# A nanobody against a bacterial WYL domain-containing protein

## The target and its site

The target is a WYL domain-containing protein from Bacteria, shown here as a sequence that may be only one domain of the whole protein. WYL domains are best known from bacterial transcription regulators.

Target sequence: MQAKLLVDKKIMAHLVNSKKYYGLIEEVETDQGMELTFETEWISDGFPRWLITFADYATVLEPESLRIRLNELLVKMTD

The binder is a nanobody of 120 residues, numbered sequentially along the chain shown.

Starting binder sequence: QVQLQESGGGLVQAGGSLRLSCAASGSTSSIRYVGWYRQAPGKEREQVAGIQRSGFAYYADSVKGRFTISRDNDTVYLQMNSLKPEDTAVYYCAASLLRFGIVTSGYSYWGQGTQVTVSS

The two are predicted to dock like this:
Amino acid sequence: MQAKLLVDKKIMAHLVNSKKYYGLIEEVETDQGMELTFETEWISDGFPRWLITFADYATVLEPESLRIRLNELLVKMTD
Amino acid sequence: QVQLQESGGGLVQAGGSLRLSCAASGSTSSIRYVGWYRQAPGKEREQVAGIQRSGFAYYADSVKGRFTISRDNDTVYLQMNSLKPEDTAVYYCAASLLRFGIVTSGYSYWGQGTQVTVSS
């Protein structure tokens, strides 16, 4: 399944060794930031937990199911 | 626990400008993301812009270069320039306590909406 994110350029240096491991298939620079497309899954926790490390420097553009998964995971982590 | 109130909508001629405000009250220190959405009659609700607490912003392709989202404490603004009839819609602000965007099926707070009408 595919996920599309908008990521602040200032954190891209932190992703250089991990982004392909997590299934990066497209990386596009825009005026707003970096648009990253991943071919992966989020039934397991690996990809969502990695995305949580982006803090306030990323938005999930698509799909809403990934935003739901991230919210569920964050609630679980604060128990 | 968070209440959102939009203002600034109205009727404007094509090419004109409007500035929308989304004032937050209640437990506002926990808000991590604010988005502006719009819904035209017979269309699905769509996100036009969003802003992280950090100031990192997103814009839909249809509004890039014309709309600017900003925040000042508990108020988020949407400056809308070069307005087109296609921008006619009810505009909603939405807030999330969790980052990464708004979940329209839950987990988010929504304002009541403000009408924007752009005449040709």

All structures and all outcomes below, whether up, down or flat, are computed estimates rather than measurements.

The site on the target combines several surfaces. A loop holding Ala55, Asp56 and Tyr57 runs into a strand from Ala58 to Leu61, and beyond it lies a helix that presents Glu64, Arg67, Ile68, Leu70, Asn71 and Leu74. Leu6 and Val7, on another strand, add a greasy patch near the loop, and Leu51 and Ile52 add another from a second helix. The site is therefore oily in the middle, with charged and polar groups around it.

The starting nanobody meets this site mostly with CDR2 and CDR3. In CDR2, Phe56 covers Leu6, Val7, Asp8 and Tyr57, while Tyr58 touches Leu6 and Leu61. In CDR3, Phe100 sits among Leu51, Ile52, Val60 and Leu70, and its backbone pairs with that of Val60. Arg99 forms a salt bridge with Asp56, and Thr104 and Ser105 both hydrogen-bond to Glu64. From CDR1, Tyr33 rests on Thr59.

Each variant is built on the parent, the best-ranked design so far, and replaces it only by ranking higher.

## Leucine in place of Phe56

The edit puts leucine in place of Phe56 in CDR2. It is favored by the calculation and carried forward. Phe56 lies over the target's Leu6, Val7, Asp8 and Tyr57; Leu56 keeps all of these neighbors and also reaches Ala58. A likely reason is that this patch needs an oily side chain but not an aromatic one, so the smaller leucine serves well.

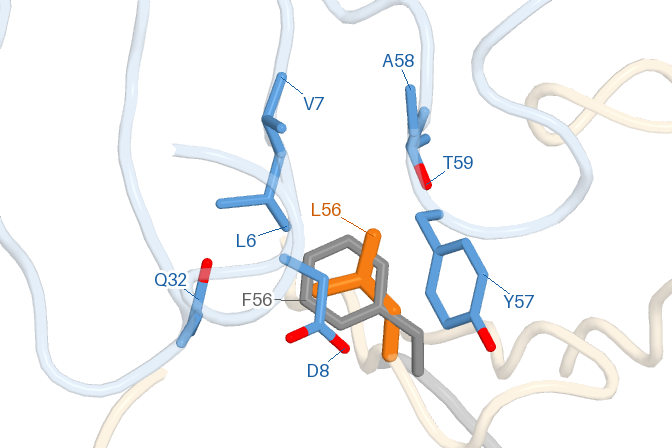
Leucine in place of Phe56, near target residues Leu6, Val7, Tyr57 and Ala58, with the old side chain gray, the new one orange and the target's residues blue. Dashes in these pictures mark polar contacts in a single prediction; the text counts only contacts that most of the models share.

## Arginine in place of Ser54, threonine in place of Arg99

This variant places arginine at Ser54 in CDR2 and threonine at Arg99 in CDR3. The pair is a better predicted binder and becomes the parent. Ser54 hydrogen-bonds to the backbone of Asp56; Arg54 instead forms a salt bridge with that residue's acidic side chain. Arg99 gives up hydrogen bonds to the backbone of Ile52 and Ala55, and Thr99 keeps only a contact with Ala55. The new charge pair plausibly helps, but the two edits are not separated, so neither earns the credit alone.

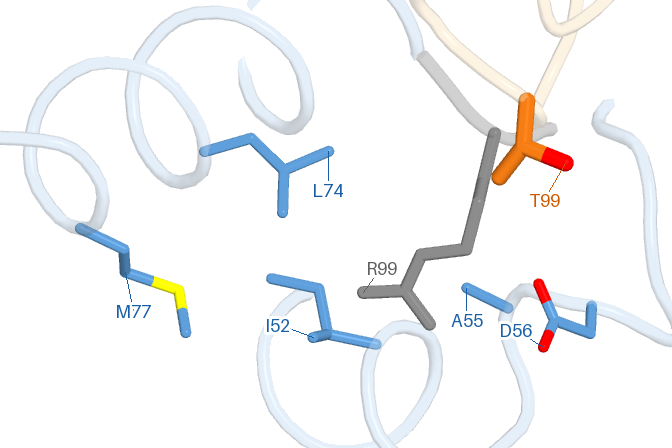
Threonine in place of Arg99, with target residues Ile52, Ala55, Asp56 and Leu74.

## Threonine in place of Leu98, glutamine in place of Gly101

Both edits fall in CDR3: threonine replaces Leu98 and glutamine replaces Gly101. The variant ranks far lower, and the parent stands. Leu98 lies against the target's Arg67, Leu70 and Asn71, while Gly101 only grazes Arg67. The model does not place the variant reliably, so its new contacts cannot be read. Threonine is smaller and more polar than leucine, which may suit the Leu70 surface poorly, though the glutamine could share the blame.

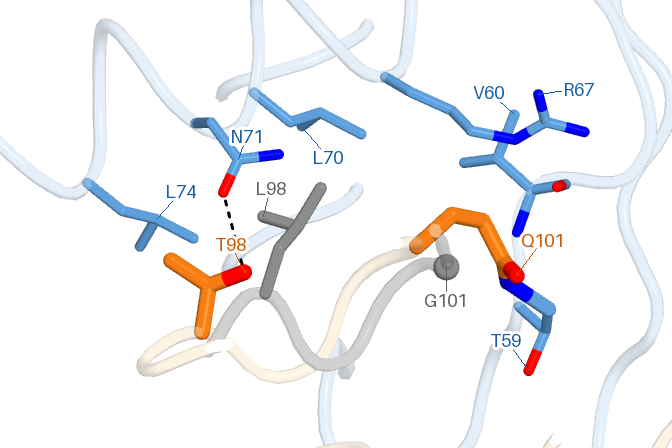
Threonine in place of Leu98 and glutamine in place of Gly101, with target residues Arg67, Leu70, Asn71 and Leu74.

## Arginine in place of Phe100

Here arginine takes the place of Phe100, near the middle of the CDR3 contact. The edit is strongly disfavored by the calculation and is dropped. Phe100 is surrounded by Leu51, Ile52, Ala55, Val60 and Leu70, and its backbone pairs with Val60. With arginine there, no dependable placement emerges. This is a single edit, so the loss belongs to it; the probable cause is a positive charge facing a greasy pocket.

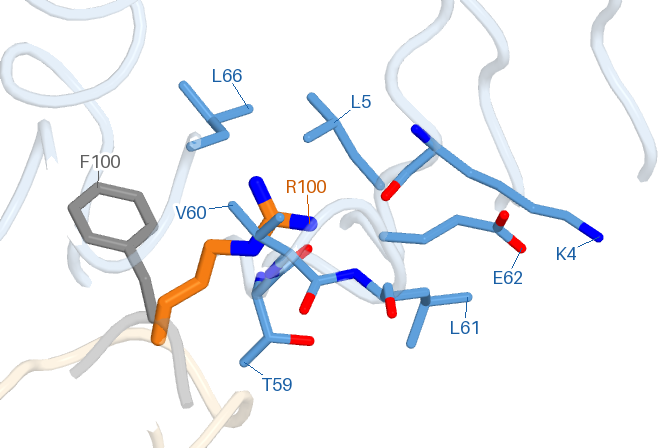
Arginine in place of Phe100, with the variant laid onto the parent's pose near target residues Thr59, Val60 and Leu61.

## Arginine in place of Thr99, proline in place of Tyr107

Arginine returns at Thr99, and proline replaces Tyr107 further along CDR3. This is a far poorer predicted binder, so Thr99 and Tyr107 stay. In the parent, Thr99 touches Ala55 and Tyr107 makes slight contact with Asn71. The variant's placement is too uncertain to show what replaces them. One possibility is that Arg99 adds a second positive charge where Arg54 already serves Asp56, but the proline is an equally open suspect.

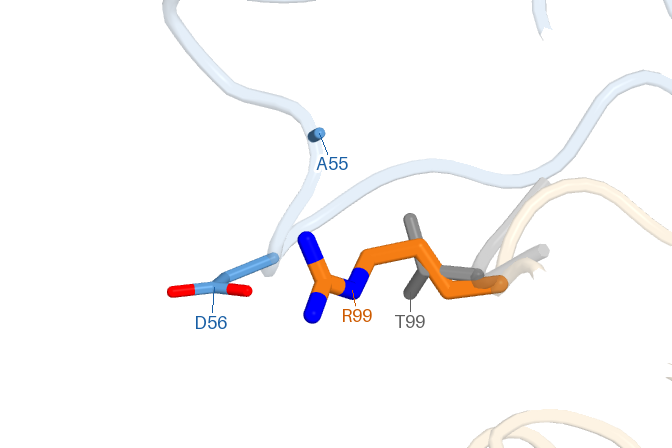
Arginine in place of Thr99, with target residues Ala55 and Asp56.

## Serine in place of Phe100, asparagine in place of Tyr107

Serine goes in at Phe100 and asparagine at Tyr107, both in CDR3. Together they are predicted to weaken binding severely, and the parent is unchanged. Phe100 fills the space between Leu51, Ile52, Val60 and Leu70; Tyr107 has only its light touch on Asn71. The variant does not settle into a trustworthy pose. Serine is small and polar, so it probably leaves the oily pocket poorly filled, although the asparagine's part is not isolated.

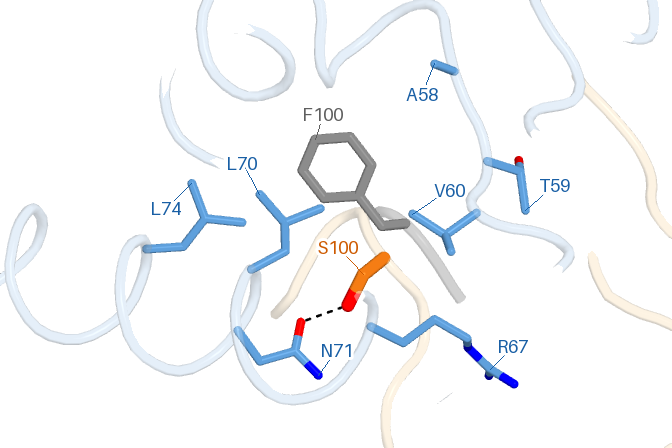
Serine in place of Phe100, with target residues Val60, Arg67, Leu70 and Leu74.

## Serine in place of Thr104

This variant has one edit, serine in place of Thr104 in CDR3. It ranks far lower and is not kept. Thr104 hydrogen-bonds to the target's Glu64 through both backbone and side chain, and Ser104 still does both. The change appears next door, where Ser105 loses its own backbone and side-chain hydrogen bonds to Glu64. Serine lacks threonine's methyl group, which may matter for holding this stretch in place, but the contacts only partly explain so large a drop.

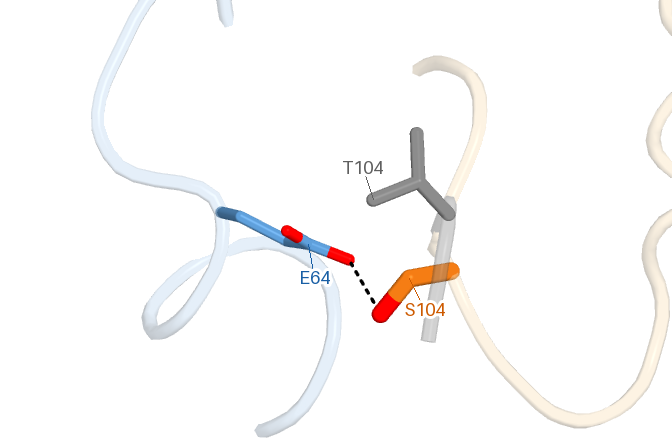
Serine in place of Thr104, beside target residue Glu64.

## Phenylalanine in place of Ala57, arginine in place of Leu98, lysine in place of Gly101

Phenylalanine replaces Ala57 in CDR2, while arginine replaces Leu98 and lysine replaces Gly101 in CDR3. The calculation disfavors the set by a wide margin, and the parent holds. Ala57 is only marginally in contact with Leu6 and Gln32; Leu98 makes the firmer contact, on Arg67, Leu70 and Asn71. No reliable pose is found for the variant. Two new positive charges near the target's Arg67 are a plausible source of repulsion, yet the three edits cannot be told apart.

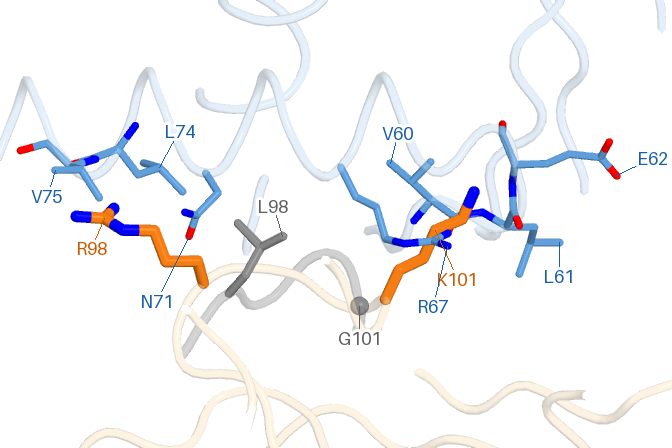
Arginine in place of Leu98 and lysine in place of Gly101, with the variant laid onto the parent's pose near target residues Arg67, Asn71 and Leu74.

## Leucine in place of Tyr58, tyrosine in place of Phe100, glutamine in place of Ile102

One edit is in CDR2, leucine for Tyr58, and two are in CDR3, tyrosine for Phe100 and glutamine for Ile102. The variant is a far poorer predicted binder and goes no further. In the parent, Tyr58 rests on Leu61, Phe100 fills its greasy pocket, and Ile102 offers Arg67 a backbone hydrogen bond. The variant's arrangement is not resolved with any confidence. Which edit does the damage is unclear, so this result says little about tyrosine at position 100.

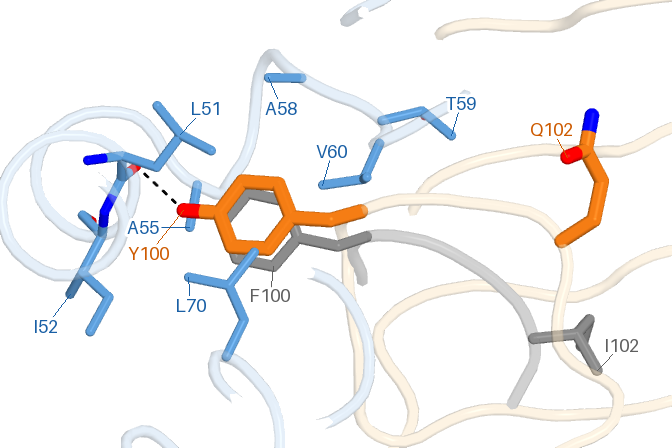
Tyrosine in place of Phe100 and glutamine in place of Ile102, with target residues Leu51, Ile52, Val60 and Leu70.

## Glycine in place of Leu98, tyrosine in place of Thr99, serine in place of Val103

Three CDR3 edits come together: glycine for Leu98, tyrosine for Thr99 and serine for Val103. The variant ranks far below the parent, which is retained. Tyr99 gains ground, touching Ala55, Asp56 and Leu74. Against that, Gly98 keeps only a faint contact with Asn71, and Ser103 holds Ile68 but loses Glu64 and Arg67. Ser105 also drops its hydrogen bonds to Glu64, and the binder's Lys64 loses its salt bridge with Glu35. Lost oily bulk at positions 98 and 103 is a reasonable explanation, but a shared one.

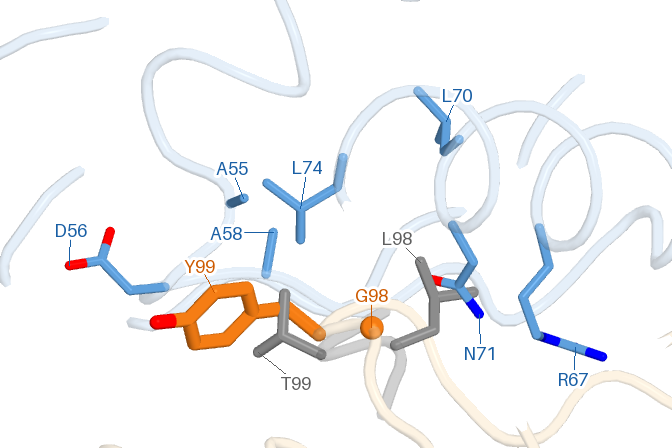
Tyrosine in place of Thr99 and glycine in place of Leu98, with target residues Ala55, Asp56, Leu70 and Asn71.

## Leucine in place of Tyr58

Leucine replaces Tyr58 in CDR2, this time alone. The edit is predicted to weaken binding by a large amount, and Tyr58 stays. Tyr58 sits on Leu61, whereas Leu58 moves to Thr59. Around it, Tyr33 and Gln52 lose their contacts with Thr59, and Leu56 loses Asp8. Leucine has neither the ring nor the hydroxyl of tyrosine, and the likely result is weaker support for this whole side of the interface.

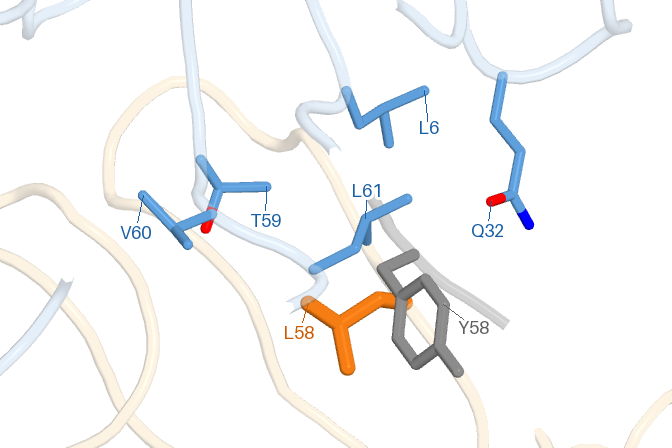
Leucine in place of Tyr58, with target residues Leu6, Thr59 and Leu61.

## Asparagine in place of Gln52, phenylalanine in place of Leu97, tyrosine in place of Phe100

Asparagine replaces Gln52 in CDR2, and phenylalanine replaces Leu97 and tyrosine replaces Phe100 in CDR3. This variant ranks higher and becomes the parent. Gln52 hydrogen-bonds to the backbone of Ala55 and Ala58; Asn52 bonds to that of Asp56 instead and stays on Thr59. Position 97 has no steady contact in either design. Tyr100 remains against Leu51, Val60 and Leu70, keeps the backbone pairing with Val60, reaches Leu74, and adds a side-chain hydrogen bond to the backbone of Ala55. Tyrosine probably works by pairing an aromatic ring with a polar group, though the gain belongs to all three edits.

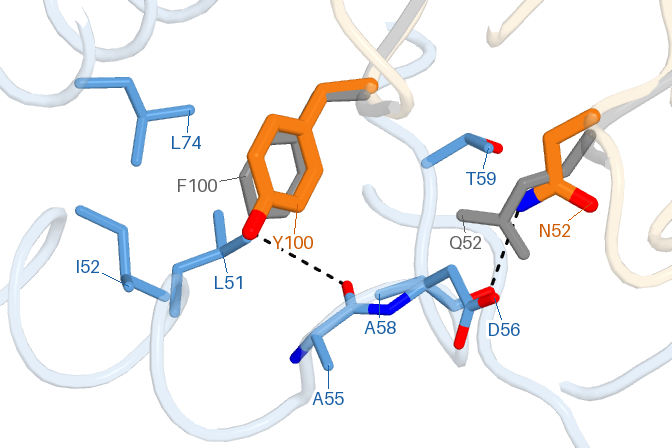
Tyrosine in place of Phe100 and asparagine in place of Gln52, with target residues Leu51, Ala55, Asp56 and Leu74.

## Leucine in place of Ile102, alanine in place of Ser105

Leucine goes in at Ile102 and alanine at Ser105, both in CDR3. The pair is disfavored by the calculation, and the parent remains. Leu102 keeps the backbone hydrogen bond to Arg67. Ala105 keeps its backbone bond to Glu64 but, with no hydroxyl, loses the side-chain one. That lost polar contact is the visible difference and the likelier cause, though the leucine is not cleared.

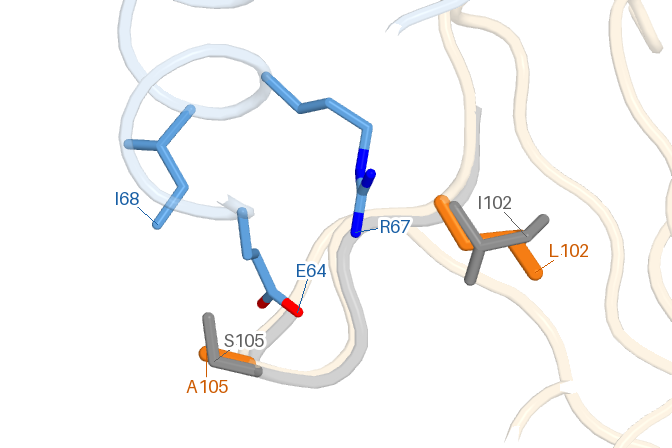
Leucine in place of Ile102 and alanine in place of Ser105, with target residues Glu64, Arg67 and Ile68.

## Lysine in place of Arg32, histidine in place of Tyr33, arginine in place of Thr104

Lysine replaces Arg32 and histidine replaces Tyr33 in CDR1, with arginine at Thr104 in CDR3. The variant ranks lower and is set aside. Position 32 has no steady contact before or after. His33 loses Tyr33's hold on Thr59, and Arg104 gives up the hydrogen bonds to Glu64, ending loosely near Glu72. The binder as a whole shifts on the target. Arginine's greater size may be part of the reason, but the edits are not separated.

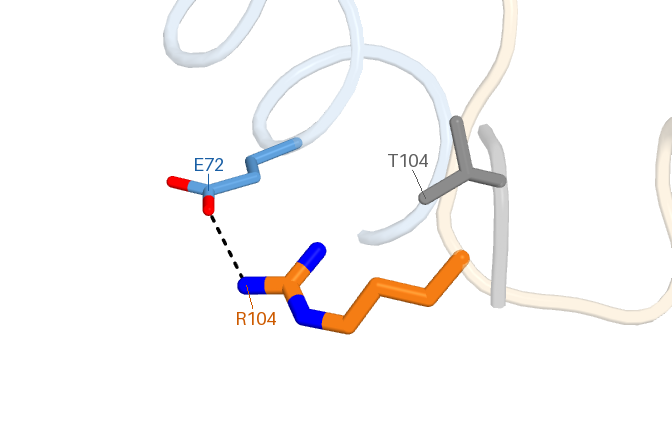
Arginine in place of Thr104, with the parent binder laid onto the variant's pose near target residue Glu72.

## Histidine in place of Tyr33, leucine in place of Ile102, arginine in place of Thr104

Histidine again replaces Tyr33 and arginine Thr104, now with leucine at Ile102. This is a far poorer predicted binder, and the parent stands. Yet the edited positions look well kept: His33 stays on Thr59, Leu102 keeps its backbone bond to Arg67, and Arg104 adds a salt bridge with Glu64. The losses lie elsewhere, as Leu98 leaves Arg67 and Leu70 and Asn52 leaves Thr59. An added charge pair evidently does not guarantee a better prediction, and the contacts do not fully explain the size of the fall.

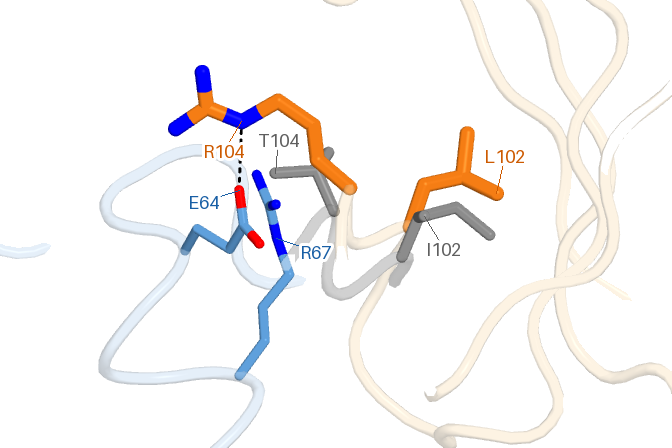
Arginine in place of Thr104 and leucine in place of Ile102, with target residues Glu64 and Arg67.

## Asparagine in place of Ser108

A single edit puts asparagine in place of Ser108, late in CDR3. It ranks lower, so the serine stays. Neither side chain has a steady contact with the target, and no other contact changes. The interface therefore offers no explanation.

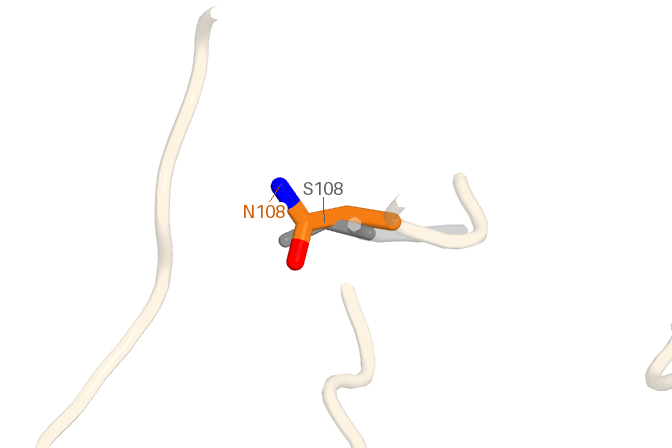
Asparagine in place of Ser108, with no target residue close enough to be drawn.

## Phenylalanine in place of Leu56, valine in place of Thr104

Phenylalanine returns at Leu56 in CDR2, and valine replaces Thr104 in CDR3. The calculation strongly disfavors the variant, and neither edit is kept. Leu56 touches Leu6, Asp8 and Ala58, while Thr104 hydrogen-bonds to Glu64. The variant has no pose that can be relied on. Valine cannot make threonine's side-chain hydrogen bond, which probably hurts beside an acidic residue, but the phenylalanine may contribute too.

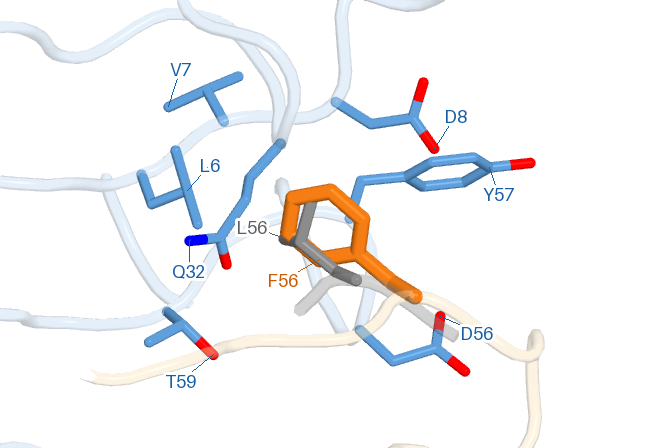
Phenylalanine in place of Leu56, with target residues Leu6, Val7, Asp8 and Tyr57.

## Aspartate in place of Tyr33, phenylalanine in place of Arg54, lysine in place of Thr99

Aspartate replaces Tyr33 in CDR1, phenylalanine replaces Arg54 in CDR2, and lysine replaces Thr99 in CDR3. Together they are predicted to weaken binding greatly, and the parent is untouched. Tyr33 rests on Thr59 and Thr99 on Asp56. Arg54 bridges to Asp56 and hydrogen-bonds to Tyr57, despite lying near the positively charged Lys10. The variant's pose is unreliable. Phenylalanine cannot replace the salt bridge, a likely cost, though the other two edits may add to it.

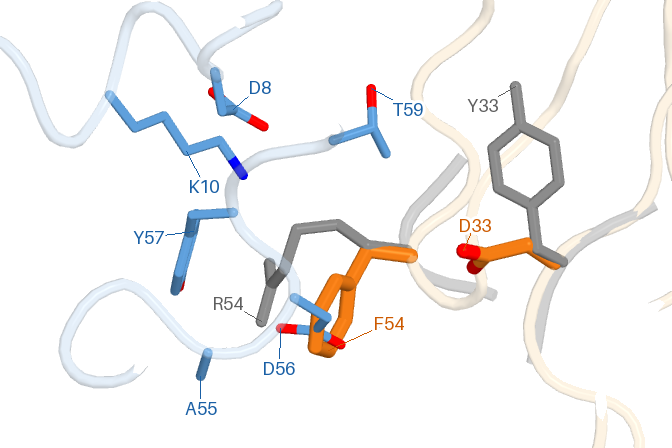
Phenylalanine in place of Arg54 and aspartate in place of Tyr33, with the variant laid onto the parent's pose near target residues Lys10, Asp56, Tyr57 and Thr59.

## The best-ranked design

The best design is the variant with Asn52, Phe97 and Tyr100, which also carries Leu56, Arg54 and Thr99 from the earlier steps. It ranks far higher than the starting nanobody, and its predicted interface is held with moderate confidence.

Final binder sequence: QVQLQESGGGLVQAGGSLRLSCAASGSTSSIRYVGWYRQAPGKEREQVAGINRRGLAYYADSVKGRFTISRDNDTVYLQMNSLKPEDTAVYYCAASFLTYGIVTSGYSYWGQGTQVTVSS

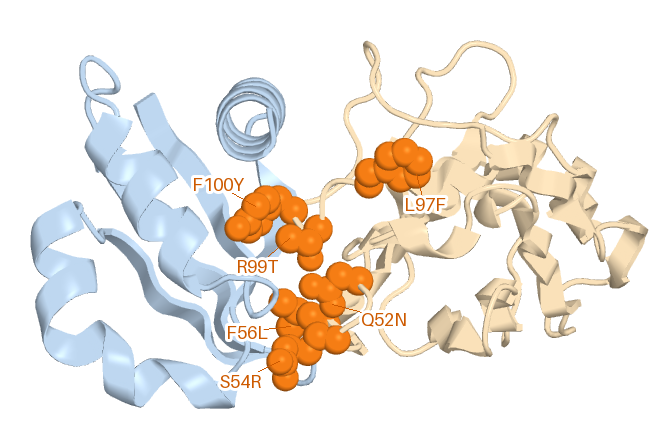
The whole final complex, with the target pale blue, the binder pale orange, and the side chains that differ from the start shown as orange spheres.

## What this target wants from a binder

The predictions favor a large aromatic side chain at position 100, set among Leu51, Val60 and Leu70. Arginine alone fails there, and serine fails in company. Tyrosine appears in one losing set and one winning set, so it is compatible with a good design but not proven better than phenylalanine.

Position 98 appears to want leucine against Leu70 and its neighbors: threonine, arginine and glycine all occur in far weaker sets, though never alone. In CDR2, leucine at position 56 is favored over phenylalanine in a direct comparison, and tyrosine at position 58 is clearly favored over leucine.

The polar edge calls for precision. Thr104 and Ser105 serve Glu64, and even serine at position 104 is costly. Arginine there fares badly in both sets that include it, even when it forms a salt bridge. Asp56 appears to suit a positive partner at position 54, but Arg54 arrived together with Thr99, so its own value is unproven. Tyr33 is best left alone for now, since histidine and aspartate occur only in losing sets.

The main things to avoid are charge or small polar groups in the oily center, extra positive charge near Arg67, and disturbance of the CDR3 stretch facing Glu64. Ser108 is a reminder that a residue without target contacts can still matter to the prediction. The most useful next variants would test Arg54, Thr99, Asn52, Phe97 and Tyr100 one at a time.